# Antibody substitutions against a Metanogen output domain-containing protein

Target, a Metanogen output domain-containing protein from Thermofilum pendens: MNASFLGSLLKVLYNRLTLTKGQIALASRLLASEVFGPAPESKLTVIDAASKALSYLGLRAEVSIEKGVLTVSLPCPATECVLREICPVPYFVAASVDLLSGVKCYPVQGGNGTVVSLSDGKCTFKLRVYEV

Starting Fv, with heavy (HC) and light (LC) chains each numbered sequentially: VH: EVHLLESGGNLVQPGGSLRLSCAASGFTFRGYDMSWVRQAPGKGLEWVSGVRPGGLGTDYADAVKGRFTITRDNSKNTLYLQMNSLRAEDTAIYYCAKHSWRPDDSGFNSWGQGTLVTVSS VL: DIQMTQSPSSLSASVGDRVTITCQASQDITFLLAWYQQKPGKAPELRIYDASRLHTGVPSRFSGSGSGTDFTFTISSLQPEDIATYYCQQSWAYPWTFGPGTKVDIK

A model of the two together, with the target as the first chain:
């Protein structure tokens, strides 16, 4: 599968055919349930849940949490990070953390609606974590 | 009960080809990662290849890239390994293994009995 | 590729002894490490997953610990049926890799 083609197709769906971030989030929850479900009795920590989701995706990333924000940083893959507004990775990781840790979390959006930032060849996304 | 049964192991000459099959039952086959793991006589375990549930994602050990192709047929609950350009160092027992990402049932939690591949002149 | 090493390569211990095997990854693999037991002539069987979680039906004398690069597998009281070769395996990054194995015998 050509990763550049997939990115271009998602961009067309988003820009021309009304694909929404809400639909990406829902699809991410359905996929997380298929991969990791049902929710475990022994909940993973937020960090461990995120790490497991990233490993499933084949992504080698640094993961940290500070003041309720989970930060994920990795060398930029060619396609997922190019789709900065509609990248499914932050939504899948958030859904996986919710399922595996029982802790609600959501992608943090930038000022222009982006969920992934690019700096020095690294791609970073953040999840707001809501501890109860 | 989960059951995995490998077949197709045989004696082949170097440069030859062979196709292994693994028949699966007792679980929803299409929902799990499947892998081939091999073990040369008297040696340790070596992960060879894996395929994701939808059959879209595949990965290979460096030693077999370009020579081996993993596929799955979810309608037949069957995993395959096409082995081309075989070498003596490919001689091993080849195990079919089911991998789960589930937090309460993770890892290679079911294995077949293996099928022997011998590559010899 | 992530290289996995194990120590020792073999050991002999008496029934009832505490047995410890170590596994080291060449890179940080978080907690995504499993331990497999392989008895002679048999397929491997999962004992520990995610570094420290016991697979269903595995006796409580088996345990695992560690994260990052250094991991430990322990049998708290060795039994005759524990004679096997034990392998660690990382699932952090493809290609997935196994350690070289540790052969455990009873003396």
């Amino acid at each position: 599968m050509n990763a550049s083609f997939l990115g271009s197709l998602l961009k067309v769906l988003y820009n021309r055919l009304t694909l929404t971030k809400g639909q990406i989030a829902l699809a991410s929850r359905l996929l997380a349930s298929e991969v990791f479900g049902p929710a475990p009795e022994s909940k993973l920590t937020v960090i461990d849940a995120a790490s497991k989701a990233l490993s499933y995706l084949g992504l080698r990333a640094e993961v940290s949490i500070e003041k309720g924000v989970l930060t994920v940083s990795l060398p930029c893959p060619a396609t997922e990070c190019v789709l900065r507004e509609i990248c499914p990775v932050p939504y899948f990781v958030a859904a996986s953390v919710d399922l595996l840790s029982g802790v609600k979390c959501y992608p943090v959006q930038g000022g222009n609606g982006t969920v992934v930032s690019l700096s020095d060849g690294k791609c970073t996304f953040k999840l707001r974590v809501y501890e109860v | 009960e989960v059951h995995l049964l490998e077949s197709g192991g045989n004696l082949v000459q170097p440069g030859g080809s062979l196709r292994l099959s693994c028949a699966a039952s007792g679980f929803t086959f299409r929902g799990y990662d499947m892998s081939w793991v091999r073990q040369a006589p008297g040696k340790g375990l070596e992960w060879v290849s894996g395929v994701r549930p939808g059959g879209l994602g595949t990965d290979y050990a460096d030693a077999v890239k370009g020579r081996f192709t993993i596929t799955r047929d979810n309608s037949k609950n069957t995993l395959y390994l096409q082995m081309n350009s075989l070498r003596a160092e490919d001689t091993a027992i080849y195990y079919c293994a089911k991998h789960s990402w589930r937090p309460d049932d993770s890892g290679f939690n079911s294995w077949g009995q293996g099928t022997l591949v011998t590559v010899s002149s | 590729d992530i290289q996995m090493t194990q120590s020792p390569s073999s050991l002999s211990a008496s029934v009832g002894d505490r047995v410890t095997i170590t596994c080291q990854a060449s890179q940080d693999i978080t907690f995504l490490l499993a331990w497999y037991q392989q008895k002679p002539g048999k397929a491997p069987e999962l004992r520990i997953y995610d570094a420290s979680r016991l697979h269903t039906g595995v006796p409580s004398r088996f345990s695992g610990s560690g994260s990052g690069t250094d991991f430990t597998f322990t049998i708290s009281s060795l039994q005759p049926e524990d004679i096997a070769t034990y392998y660690c395996q990382q699932s952090w990054a493809y290609p997935w890799t196994f350690g070289p194995g540790t052969k455990v015998d009873i003396k």

Every structure and outcome here comes from computational prediction, not from an experiment.

## LC Y94→G

What happens when this CDR-L3 tyrosine loses its side chain? Predicted affinity increases greatly, and the mutant becomes the current lead. Tyrosine and glycine both only graze target R60, so the contacts do not explain the gain. Removing the ring may relieve crowding or let the loop bend more easily.

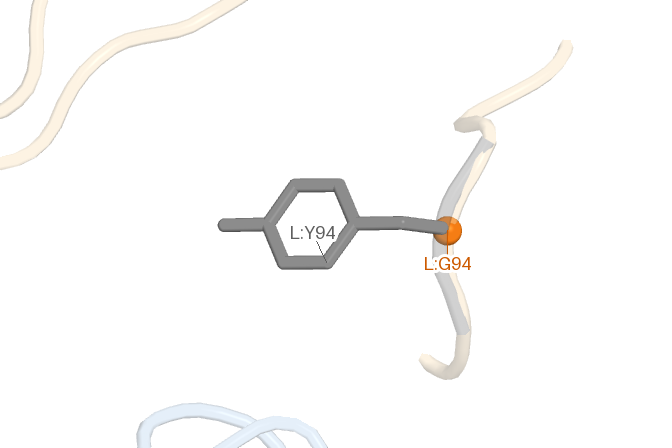
LC Y94→G, with the old side chain gray, the new residue orange and no target residue (blue in these close-ups) near enough to draw. In every panel, a dashed line is a polar contact in that particular model; some don't hold up in repeat predictions, and the text doesn't count them.

## HC R102→L

Can leucine replace arginine in CDR-H3? The mutant scores below the current lead. Arginine hydrogen-bonds to the backbone of target G37, which leucine's side chain cannot do. Leucine rests against target F36, and LC T30 gains contact with target S51, but these apparently do not compensate for losing a long, polar side chain.

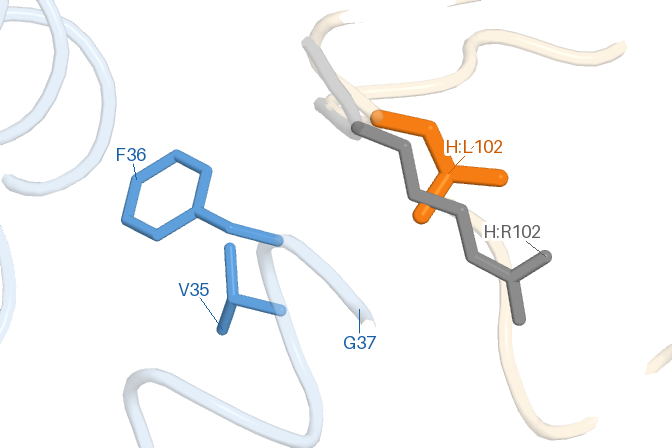
HC R102→L beside target V35, F36 and G37.

## LC G94→F

How does phenylalanine fare where tyrosine once stood? Predicted affinity decreases, so glycine stays. The faint contact with target R60 disappears, although LC T30 again meets target S51. Both aromatic residues trail glycine, suggesting that the ring itself suits this position poorly.

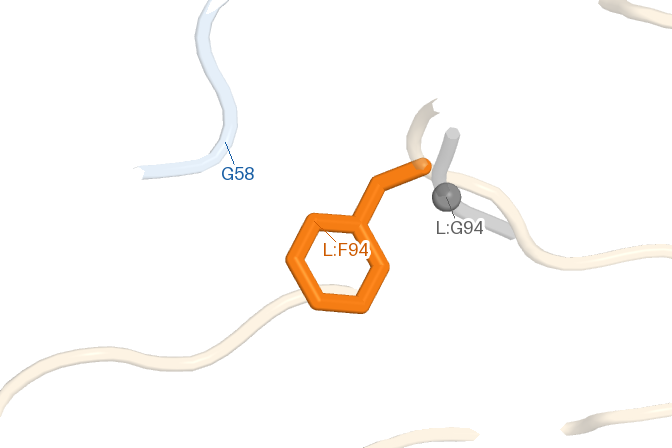
LC G94→F near target G58.

## LC F31→Y

What does an added hydroxyl do in CDR-L1? The mutant scores far below the current lead. Phenylalanine lies against target L44, D48 and K52, whereas tyrosine yields no reliably modelled complex. The site may lack room for the hydroxyl, or a partner for it.

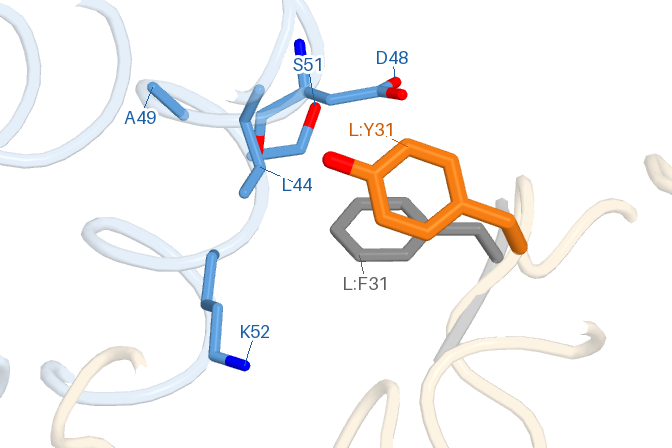
LC F31→Y, laid onto the earlier pose, with target L44, D48, A49, S51 and K52.

## LC R53→M

Can methionine stand in for this CDR-L2 arginine? Predicted affinity decreases sharply. Arginine hydrogen-bonds to the backbone of S42 in a target loop, and without it the model cannot place the antibody with confidence. Methionine is long and flexible too, so the missing polar tip is a plausible cause.

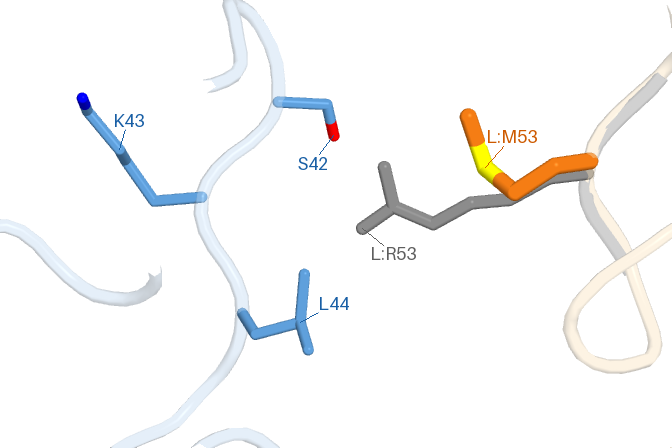
LC R53→M, laid onto the earlier pose, with target S42, K43 and L44.

## LC D50→S

What follows from swapping a CDR-L2 acid for serine? The mutant falls far below the current lead. Aspartate forms a salt bridge with K52 on a target helix, while the shorter, neutral serine leaves the binding geometry uncertain. That charge pair probably anchors the interface.

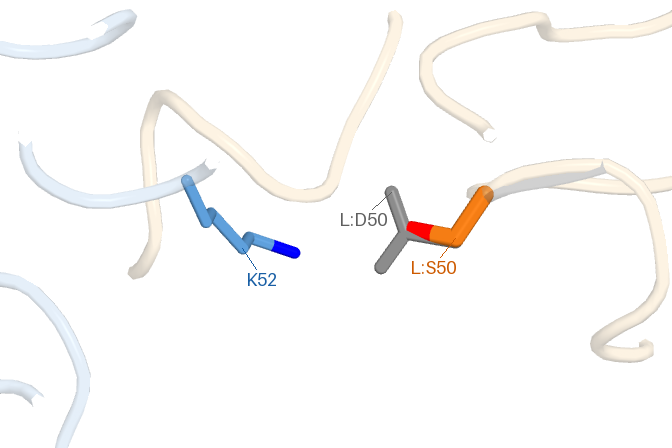
LC D50→S, laid onto the earlier pose, with target K52.

## LC L32→V

Does it matter if this CDR-L1 leucine becomes valine? Yes, predicted affinity drops steeply. Leucine presses against target K52, and the mutant has no dependable docked structure. Valine, shorter and branched nearer the backbone, may fail to cover the lysine's hydrocarbon stem.

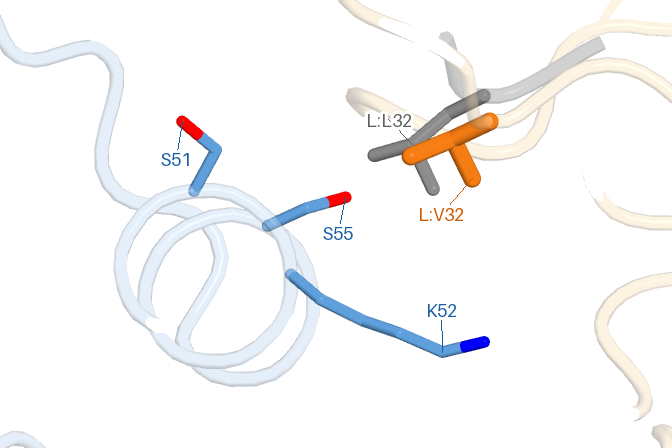
LC L32→V, laid onto the earlier pose, with target S51, K52 and S55.

## HC P103→A

What if the CDR-H3 proline becomes alanine? The mutant scores above the current lead and takes its place. Proline contacts target F36, P40 and L100. Alanine keeps the P40 contact and forms a backbone-to-backbone hydrogen bond with F36. Unlike proline, it has a backbone NH to donate, which may be worth more than the lost packing.

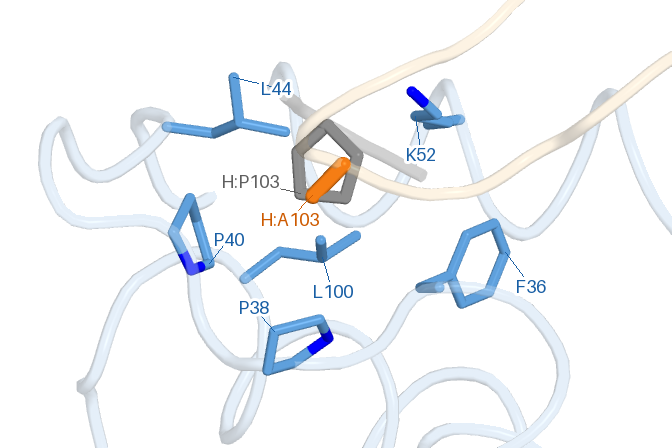
HC P103→A among target F36, P38, P40, L44, K52 and L100.

## LC R53→Y

How does tyrosine do in this CDR-L2 position? Predicted affinity decreases, and arginine stays. Arginine both touches target S42 and hydrogen-bonds to its backbone, while tyrosine only brushes target S42 and L44. In this setting, the rigid ring seems less able to bring a donor to the loop.

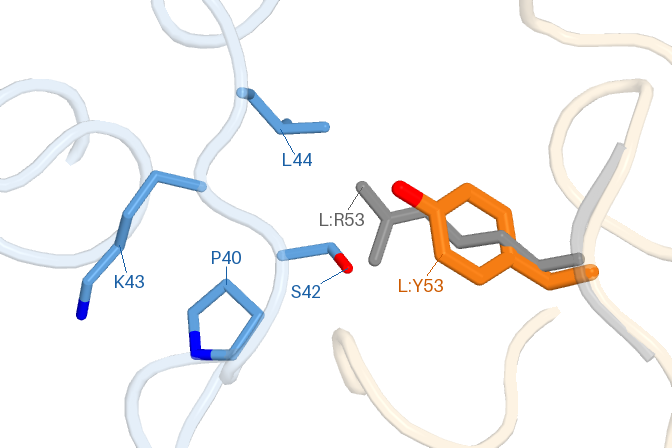
LC R53→Y beside target P40, S42, K43 and L44.

## LC F31→I and LC S91→L

What do isoleucine in CDR-L1 and leucine in CDR-L3 do together? Predicted affinity increases, and both substitutions enter the current lead. Of phenylalanine's contacts with target L44, D48 and K52, LC I31 keeps only D48. LC L91 retains serine's backbone hydrogen bond to target S55.

Elsewhere, HC W101 loses its packing on target F36 and K52, and HC R102 loses its bond to target G37, so that bond is evidently dispensable here. The contacts do not account for the gain, and neither substitution can be credited alone.

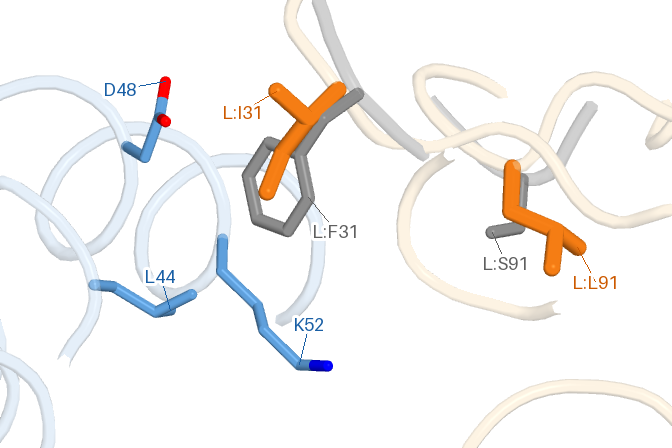
LC F31→I and LC S91→L with target L44, D48 and K52.

## HC G54→F

What does a ring in CDR-H2 change? The mutant scores about level with the current lead and is not kept. Neither residue makes lasting contact with the target, which probably explains the tolerance. HC W101 regains target F36 without evident benefit.

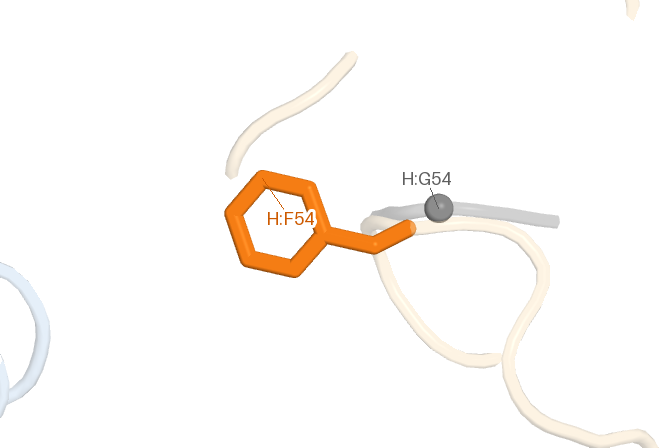
HC G54→F, with no target residue near enough to draw.

## LC W92→F

How does a smaller aromatic perform in CDR-L3? Predicted affinity is essentially unchanged, and tryptophan stays. Phenylalanine keeps the backbone hydrogen bond to target S55 but gives up tryptophan's packing on target S51 and S55. The backbone bonds from LC L91 to target S55 and LC G94 to target R60 also go. New contacts may offset this: LC T30 hydrogen-bonds to target S51, and HC W101 meets target K52.

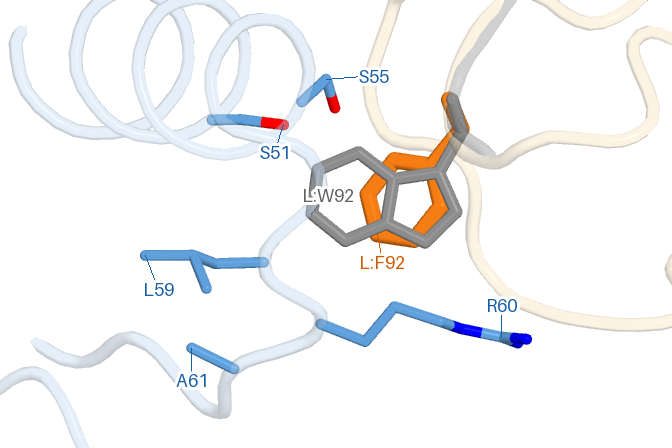
LC W92→F with target S51, S55, L59, R60 and A61.

## LC R53→Y and LC W92→F

What happens when these substitutions are combined? The mutant roughly ties the current lead, which stands. This time LC Y53 reproduces arginine's packing and hydrogen bond at target S42. The changes around LC F92 recur, and HC W101 also reaches target F36. Tyrosine may be tolerated when it can make that bond, though both the lead and position 92 differ from its earlier test.

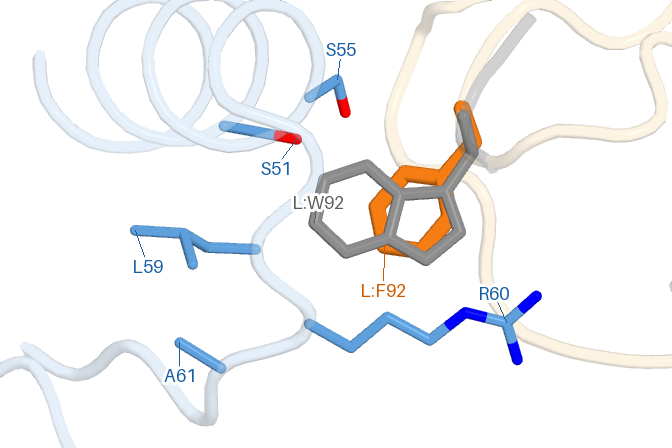
LC W92→F in the combined mutant, with target S51, S55, L59, R60 and A61.

## HC G54→F and LC H55→Q

What comes of pairing the CDR-H2 ring with a CDR-L2 glutamine? Predicted affinity hardly moves, and neither is adopted. Both positions lack steady target contact before and after. HC W101 picks up target K52, again with no clear benefit.

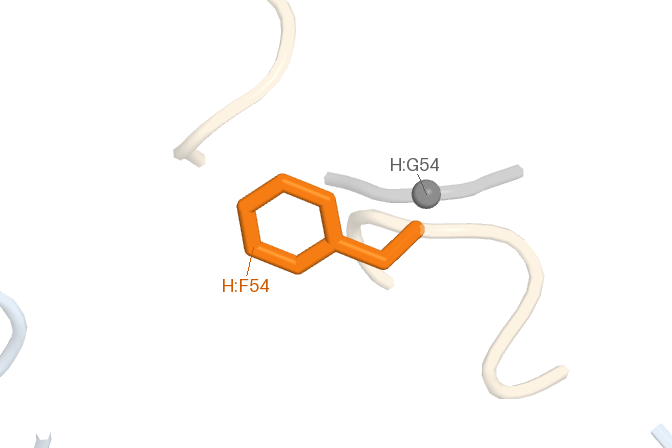
HC G54→F in the mutant also carrying LC H55→Q, with no target residue near enough to draw.

## HC G57→E

Does an acid in CDR-H2 make a difference? The mutant scores much like the current lead and is set aside. Glutamate, like glycine, finds no stable partner on the target. HC W101 recovers target F36 and K52, contacts that seem to come and go at little cost.

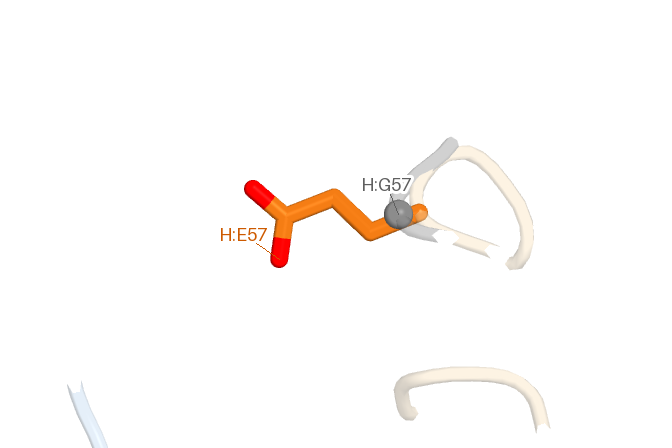
HC G57→E, with no target residue near enough to draw.

## HC G54→F and HC D104→R

What if the CDR-H2 ring accompanies a charge reversal in CDR-H3? Predicted affinity decreases drastically. Neither original residue steadily touches the target, yet the mutant cannot be confidently positioned. Since HC G54→F alone is neutral, HC D104→R is the likelier cause. Arginine might disturb the loop's shape or bring unwelcome positive charge toward target K52.

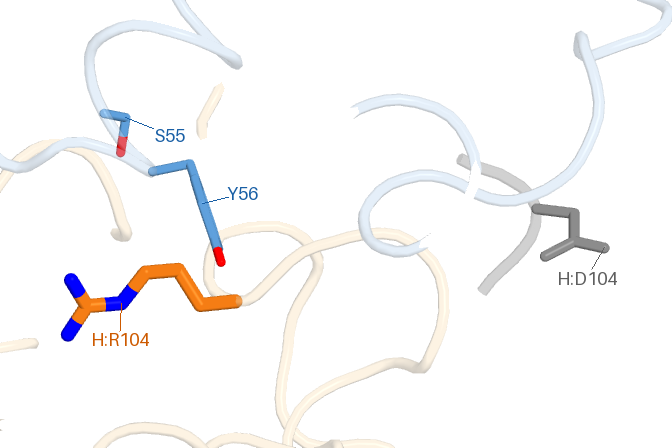
HC D104→R from the combined mutant, laid onto the earlier pose, with target S55 and Y56.

## HC L56→S

What happens when this CDR-H2 leucine becomes serine? The mutant scores on a par with the current lead, so leucine remains. Its contact with target M1 is lost, suggesting that touching the end of the target chain contributes little.

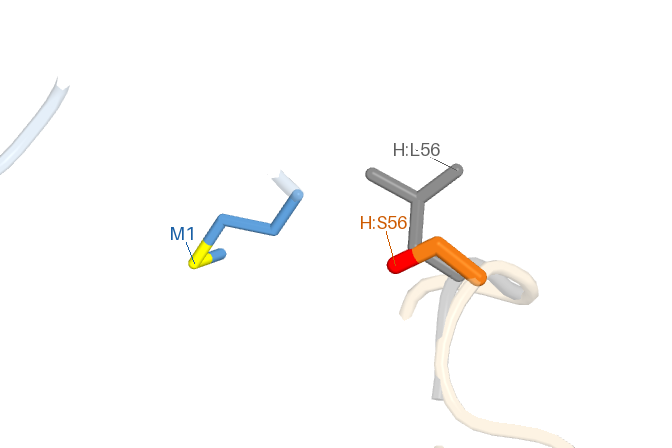
HC L56→S near target M1.

## What the predictions favor

The best design carries LC Y94→G, HC P103→A, LC F31→I and LC S91→L, and scores far above the start with a confidently modelled interface.

Final sequence: VH: EVHLLESGGNLVQPGGSLRLSCAASGFTFRGYDMSWVRQAPGKGLEWVSGVRPGGLGTDYADAVKGRFTITRDNSKNTLYLQMNSLRAEDTAIYYCAKHSWRADDSGFNSWGQGTLVTVSS VL: DIQMTQSPSSLSASVGDRVTITCQASQDITILLAWYQQKPGKAPELRIYDASRLHTGVPSRFSGSGSGTDFTFTISSLQPEDIATYYCQQLWAGPWTFGPGTKVDIK

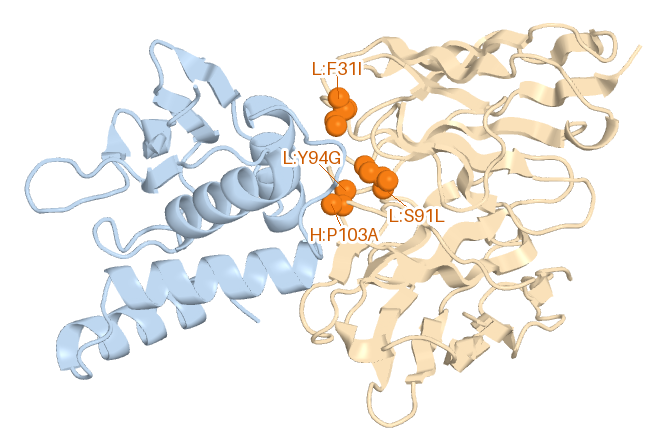
The final complex, with the target pale blue, the binder pale orange and side chains that differ from the start as orange spheres.

The predictions favor a binder that surrounds target K52, with an acid at LC 50, leucine's hydrophobic reach at LC 32 and a hydrogen bond from HC S106. Along the same helix, LC I31 meets target D48, an aromatic at LC 92 hydrogen-bonds through its backbone to target S55, and HC W101 covers target S55 and Y56. LC I31 and LC L91 are supported only as a pair.

Around that helix, the target's backbone offers further partners. Target S42 suits a long hydrogen-bond donor at LC 53, most dependably arginine. Target F36 pairs with alanine at HC 103, beside the preferred arginine at HC 102, and target R60 pairs with glycine at LC 94.

The modelled results argue against aromatics at LC 94, tyrosine at LC 31, valine at LC 32, serine at LC 50, methionine at LC 53, leucine at HC 102 and probably arginine at HC 104. The substitutions tried in CDR-H2 offer no predicted gain.